The target is a xylosidase arabinofuranosidase from Colletotrichum.

Target sequence: MRLTASRANLTTDLNFNTSTEGVTALFRRQEHTYFNFSVDLQLGFGKSSGDEMGISHFGTPDQHADLGIVHLEDVYESAGKLKPYLRVRARSVNVFTAPEPTTTPVPEGWLGDPIRLRISPRNESHYEFFASSVGQNGKEEAIGLYSTALLSGDGAGTGGVLGIYATTNGGIYPFDGYVSRWRYQPVAQQVGYNSTIFVPT

Starting minibinder sequence: AIIIIDNANDFDDLYLELELDEEPIKTITKDGIERDVYKGVLKDEDGNIIYKSEVEAYIEYGIYFQTLKLLPN

The two are predicted to dock like this:
């Protein structure tokens, strides 16, 4: 799958006319309490500082959690040199449901292969972000943890939508990025307070 | 636009391009929001129609959404 990034992002907090710029994202509904969602992201898309692709668990522009690969300049040591970073970013109407914001370099050993980004529930109250290199035999790093309550409330459905996005975060030069191996695997559905039905495999 | 595909379970390196008719076939209301309904097709790289869909287009939160379900051609 190819995405063409625009200047707009999922938060819509940049001063653009979103009806003309458009937000670049592809989602599906979360239909199950317990699931796995993953994609493989091809590196090498970053041309300018702020160029980002990633996965999102999205309810509204004010209620979403994102695991992205963002290209940033190291203006302190190497001006003009872009490096890819794994970044957890979120919006929440309740600050106590927001994940810890993090930005960490993509490991040097991962730069030669697609990066697998994954969302799965850890338990009934939290979702978890994972990242791995496809070429490293699937050893995953847990990147972030966010409350299920981030996606609840009047605006969000039963867990929102899951998908991918691409954005320049306000940069004027669009880019193309490539995603493969889109997978949504249902695991189980909570049908009552103490009742869960496992999805046949 | 934000595209929502309700039955998107597994995709490998498949190229799909969504193409809508110029005019909506009807207008509906869901959750107090007007949605224009278009006929749409999803095409591969060669322009072959792979799926047909009815596409519900609407503005919410200042964002243009297109919600669809993949149907066999």
């Amino acid at each position: 799958m190819r995405l063409t990034a625009s200047r707009a992002n999922l938060t819509t907090d940049l001063n653009f006319n979103t009806s003309t710029e458009g937000v670049t994202a592809l989602f599906r509904r979360q239909e199950h309490t317990y699931f796995n969602f993953s994609v493989d992201l091809q590196l090498g898309f970053g041309k300018s500082s702020g160029d980002e692709m990633g996965i999102s668990h999205f309810g509204t522009p004010d209620q979403h959690a994102d695991l992205g690969i963002v290209h940033l300049e190291d203006v302190y040591e190497s001006a003009g040199k872009l490096k890819p970073y794994l970044r957890v970013r979120a919006r929440s109407v309740n600050v106590f449901t927001a994940p810890e914001p993090t930005t960490t370099p993509v490991p040097e050993g991962w730069l030669g292969d697609p990066i697998r980004l994954r969302i799965s529930p850890r338990n009934e109250s939290h979702y978890e972000f994972f990242a791995s290199s496809v070429g490293q035999n699937g050893k995953e790093e847990a990147i972030g943890l966010y409350s299920t309550a981030l996606l609840s409330g009047d605006g969000a459905g039963t867990g929102g939508v899951l998908g991918i996005y691409a954005t320049t975060n306000g940069g004027i030069y669009p880019f193309d990025g490539y995603v493969s191996r889109w997978r949504y695997q249902p695991v189980a559905q909570q049908v009552g307070y103490n009742s869960t039905i496992f999805v046949p495999t | 636009a934000i595209i929502i595909i309700d039955n998107a379970n597994d995709f490998d390196d498949l190229y799909l391009e969504l193409e809508l008719d110029e005019e909506p076939i009807k207008t509906i209301t869901k959750d107090g929001i007007e949605r224009d309904v278009y006929k749409g097709v999803l095409k591969d790289e060669d322009g072959n129609i792979i799926y047909k869909s009815e596409v519900e287009a609407y503005i919410e939160y200042g964002i243009y959404f297109q919600t669809l379900k993949l149907l066999p051609n």

All structures and binding effects described here are computed predictions, and none has been measured.

Round 1 applies D12E to the starting design, the initial template. The binder's Asp12 lies in a loop and forms a salt bridge with target Arg183. Predicted binding is unchanged, and the edit is not kept. Glu12 makes the same salt bridge, which suggests that the pairing can accommodate an extra methylene as long as the negative charge remains.

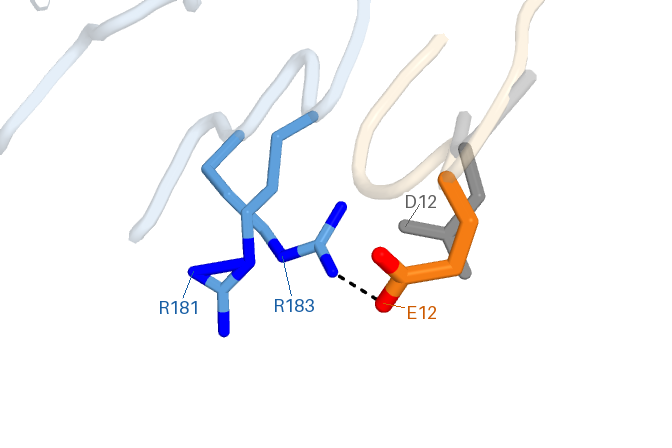
D12E beside target Arg181 and Arg183, with the old side chain in gray, the new one in orange and target residues in blue. In every panel, a dashed line is a polar contact in that particular model; some don't hold up in repeat predictions, and the text doesn't count them.

Round 2 tests I5M in the binder's first strand, where Ile5 rests against target Leu26 and shares a backbone hydrogen bond with target Phe27. The edit is predicted to be tolerated, without a gain, so the template stands. Met5 preserves both interactions; a flexible hydrophobic side chain apparently covers Leu26 about as well as a branched one.

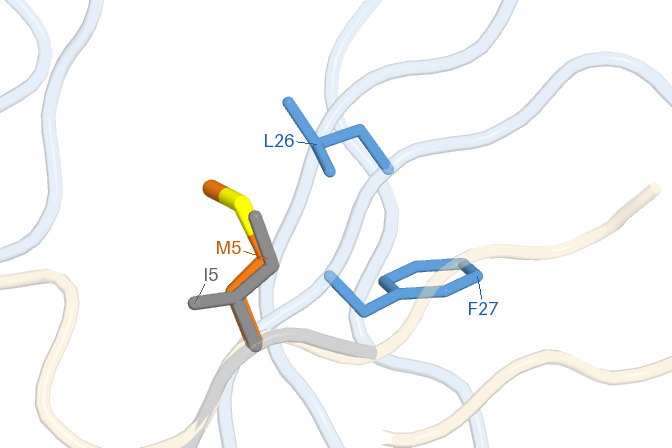
I5M with target Leu26 and Phe27.

In round 3 the edit is A8T. The binder's loop residue Ala8 lies against target Trp182, and its backbone hydrogen-bonds to that residue and to target Arg28. The variant ranks level with the template and is set aside. Thr8 retains only the hydrogen bond to Trp182, and the contacts do not explain why this loss carries no apparent cost.

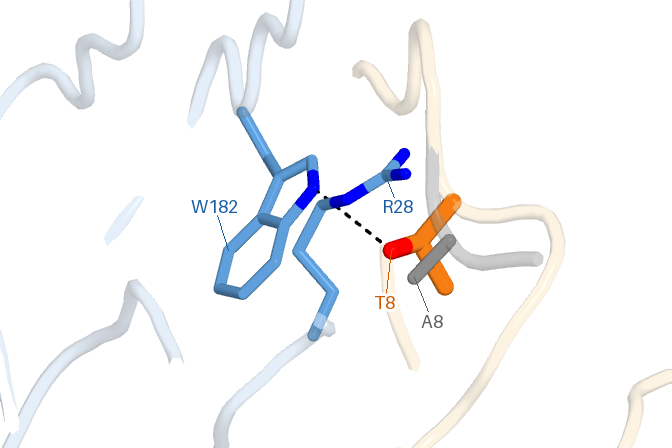
A8T with target Arg28 and Trp182.

Round 4 introduces F11Y. The binder's Phe11, in the same loop, nestles against target Met1 and Trp182, while its backbone hydrogen-bonds to target Arg181, Trp182 and Arg183. There is no real change in predicted binding, and Phe11 stays. Tyr11 reproduces these contacts, and its hydroxyl finds no steady partner on the target.

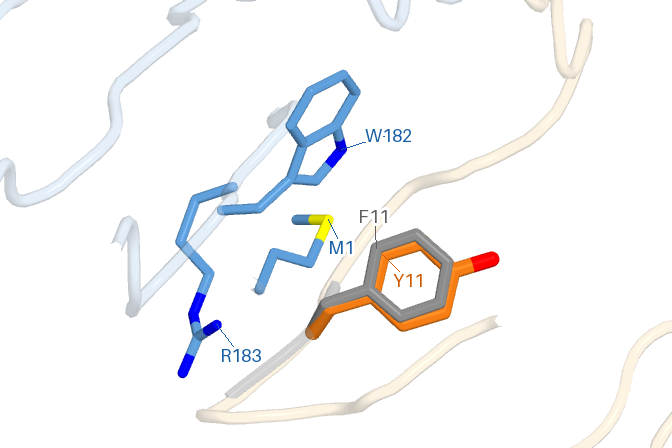
F11Y with target Met1, Trp182 and Arg183.

Round 5 moves to another binder loop with G62T, where Gly62 only grazes Ser19 in a target helix. The edit is predicted to be severely damaging and is rejected. The variant cannot be placed reliably on the target. Glycine may allow a backbone turn or a close approach that β-branched threonine does not.

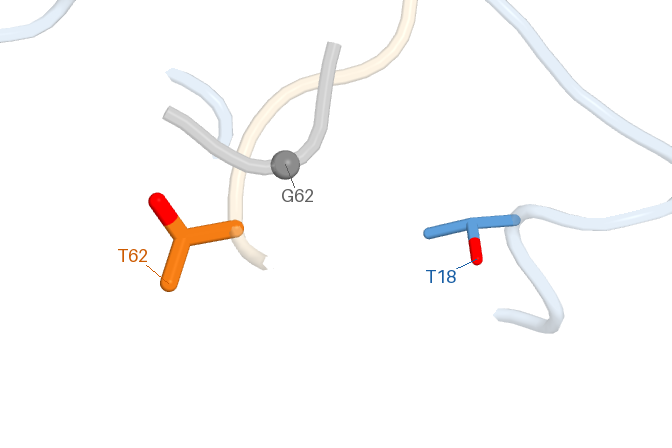
G62T near target Thr18.

Round 6 makes I3V in the binder's first strand. Ile3 pairs through its backbone with target Ala25 and Phe27, and its side chain meets target Leu26. The ranking hardly moves, leaving the template as it is. Val3 maintains all of this, probably because it shares isoleucine's hydrophobicity and preference for strands.

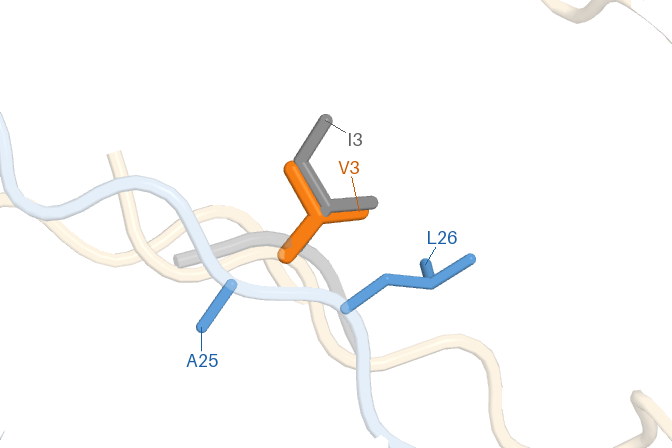
I3V with target Ala25 and Leu26.

Round 7 combines D6V and D12F. These binder loop aspartates form salt bridges with target Arg29 and Arg183, respectively. Predicted binding is far weaker, and both edits are discarded. No dependable binding mode emerges. Putting hydrophobic groups opposite the arginines removes charge complementarity, a plausible cause, although the share of each edit is unknown.

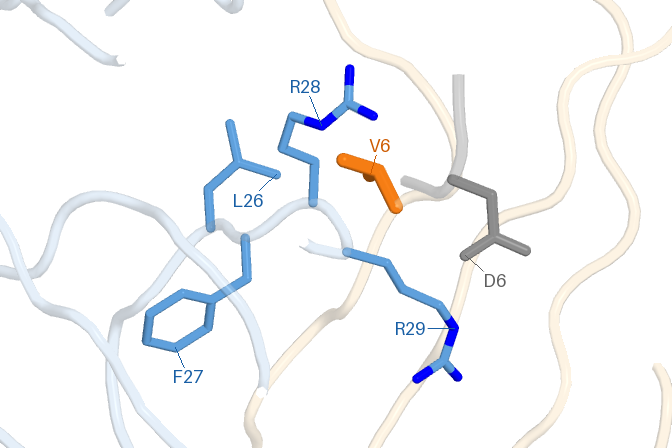
D6V near target Leu26, Phe27, Arg28 and Arg29, with the variant superimposed on the template's pose.

Round 8 pairs A1S with L14D. The binder's Ala1 opens the first strand with a backbone hydrogen bond to target Val23, and its loop residue Leu14 just brushes target Met1. This variant ranks better and becomes the template. Ser1 keeps the bond to Val23, Asp14 forms a backbone hydrogen bond with Met1, and binder Asp10 gains a salt bridge to target Arg183. A more acidic loop may settle better on this arginine-rich surface, but neither edit can be credited alone.

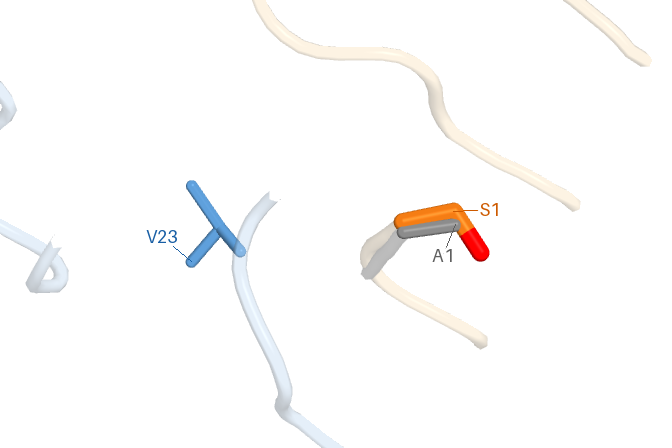
A1S with target Val23.

Round 9 tries F11Y on this template, in which binder Phe11 still touches target Met1 and Trp182 and bonds through its backbone to target Arg181, Trp182 and Arg183. Here predicted binding is reduced, so the edit is dropped. Tyr11 has the same contacts, but the salt bridge between binder Asp6 and target Arg29 disappears. The cost may therefore come from a shift elsewhere in the loop.

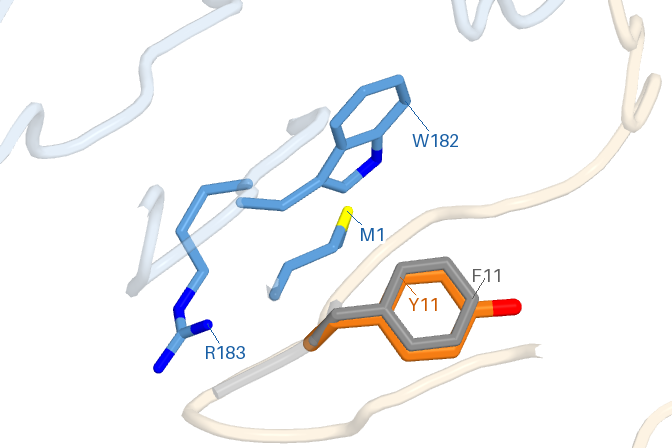
F11Y among target Met1, Trp182 and Arg183.

Round 10 shortens two binder strand residues with I2V and I63V. Ile2 sits against target Val23, Ala25 and Phe27, and Ile63 against target Thr12 and Val23. The pair ranks worse and is not adopted. Val2 keeps its partners, whereas Val63 loses Val23 and only skims target Thr12, Thr18 and Pro61; binder Phe65 picks up a contact with target Phe58. Looser packing around Val23 is a likely reason, though the edits are not tested separately.

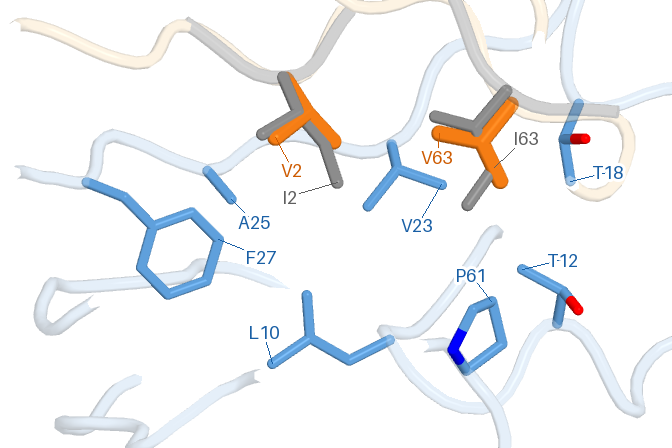
I2V and I63V with target Leu10, Thr12, Thr18, Val23, Ala25, Phe27 and Pro61.

In round 11, D13Y replaces a binder loop aspartate that makes only glancing contact with target Met1 and Ser180. Predicted binding is weaker, and the template is retained. Tyr13 gains a backbone hydrogen bond to Met1, but binder Phe11 loses its own to target Arg181. The bulky ring, or the missing charge, may disturb the way the loop lies.

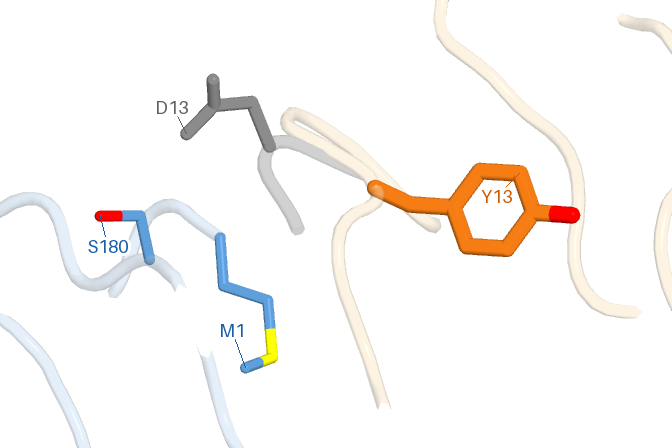
D13Y with target Met1 and Ser180.

Round 12 examines Y61T. From its loop, the binder's Tyr61 leans on target Thr60 and Pro61. The variant ranks much worse and is abandoned. Its position on the target becomes uncertain. Aromatic rings stack well on proline, and threonine is probably too small to replace that contact.

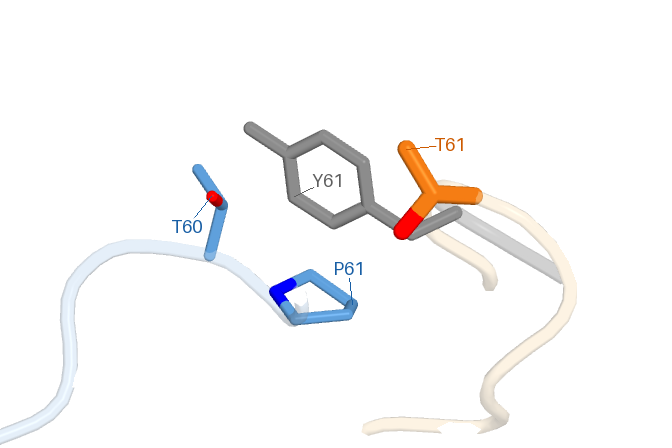
Y61T with target Thr60 and Pro61.

Round 13 applies D12A to the binder aspartate that pairs with target Arg183. The edit is predicted to be damaging, so Asp12 remains. Ala12 has no lasting contact with the target. Binder Asp10 also stops resting against Arg183, and binder Phe11 loses its backbone bonds to target Arg181 and Arg183. Since glutamate is tolerated here, the negative charge seems to hold the neighboring stretch of loop in place.

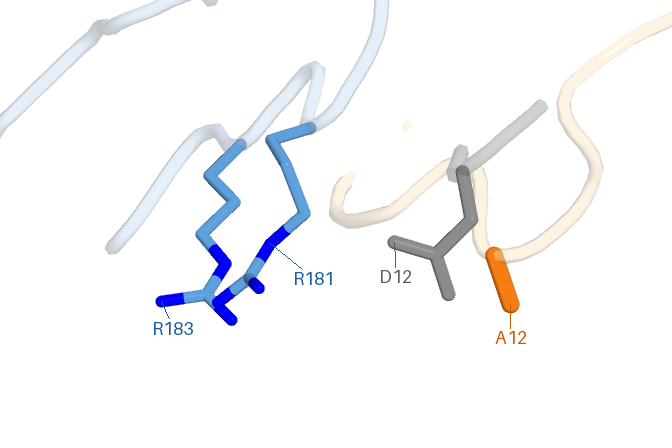
D12A with target Arg181 and Arg183.

Round 14 tests A8L. The binder's Ala8 touches target Trp182 and hydrogen-bonds through its backbone to target Arg28 and Trp182. Predicted binding is improved, and the variant takes over as the template. Leu8 keeps these interactions and presumably offers the indole ring more hydrophobic surface than alanine or threonine does. The rest of the binder loop adjusts: Asp13 and Asp14 gain backbone bonds to target Met1 and Arg2, respectively, and Asp14 reaches target Tyr178. Binder Phe11, meanwhile, gives up its side-chain contact with Trp182 and its bond to target Arg183.

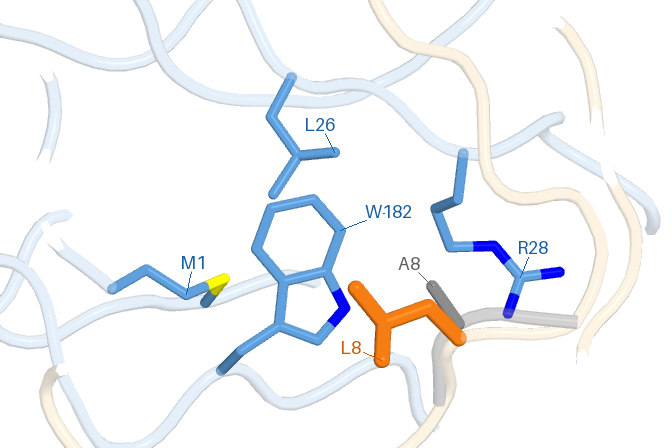
A8L with target Met1, Leu26, Arg28 and Trp182.

Round 15 joins N7M with L8A. The binder's Asn7 has only marginal contact with target Arg28, while Leu8 lies on target Trp182 and bonds to both residues through its backbone. Predicted binding falls sharply, and neither edit is carried forward. Met7 finds no stable partner, and Ala8 now scarcely reaches Arg28 or Trp182. Binder Ile4 loses target Phe27, and binder Asp6 loses Arg28 and target Arg29, despite gains by binder Ile2, Phe11 and Tyr15. Because earlier templates engage this site with Ala8, Met7 may add to the harm, but it is not tested alone.

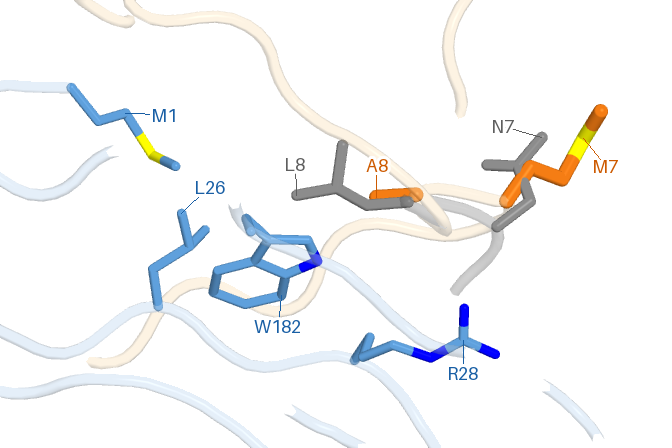
L8A and N7M with target Met1, Leu26, Arg28 and Trp182.

Round 16 applies F11Y to the Leu8 template. Here the ring of binder Phe11 rests on target Met1 but not Trp182, and its backbone pairs with target Arg181 and Trp182. The edit is predicted to be advantageous and is kept. Tyr11 holds the same contacts, and binder Asp6 gains a backbone hydrogen bond to target Arg29. The same edit is thus neutral, harmful or helpful depending on the template. Its effect may act through the loop's conformation, since the tyrosine's own contacts do not explain it.

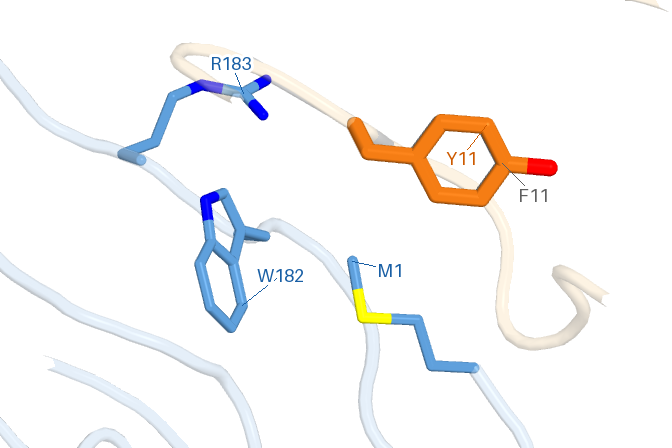
F11Y alongside target Met1, Trp182 and Arg183.

This variant is the best overall. It carries A1S, A8L, F11Y and L14D, ranks far better than the starting design, and has a confidently predicted interface.

Final minibinder sequence: SIIIIDNLNDYDDDYLELELDEEPIKTITKDGIERDVYKGVLKDEDGNIIYKSEVEAYIEYGIYFQTLKLLPN

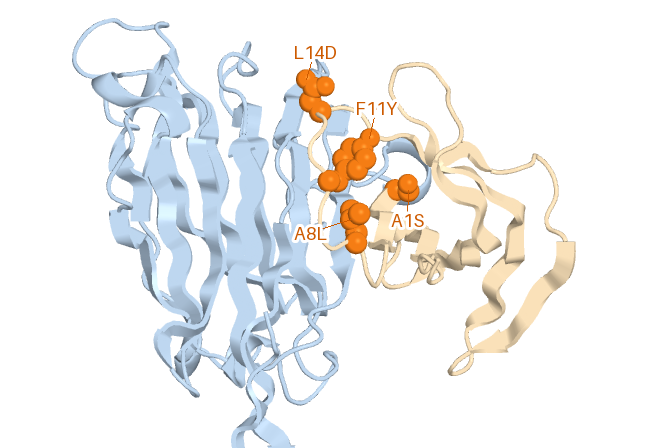
The final complex, with the target in pale blue, the binder in pale orange and the side chains that differ from the start as orange spheres.

Against this target, the predictions favor a binder strand, residues 1 to 5, that pairs with the backbone of target Val23, Ala25 and Phe27 and covers this region with hydrophobic side chains. Valine at binder position 3 and methionine at position 5 are each tolerated, whereas shortening Ile2 and Ile63 together is disfavored.

In the binder loop that follows, they favor leucine at position 8 against target Trp182 and an acidic residue at position 12 opposite target Arg183. Position 11 holds an aromatic ring against target Met1, with tyrosine preferred only in the template containing Leu8. Asp13 is favored over tyrosine, and Asp14, introduced together with Ser1, bonds to the backbone of target Met1 and Arg2. At the other contact loop, the predictions favor binder Tyr61 on target Thr60 and Pro61, followed by Gly62.

The changes to avoid, on these predictions, are threonine at binder position 61 or 62, removal of the charge at position 12, hydrophobic replacement of Asp6 and Asp12 together, and N7M combined with L8A. Even a conservative loop edit is best reassessed whenever its neighbors change.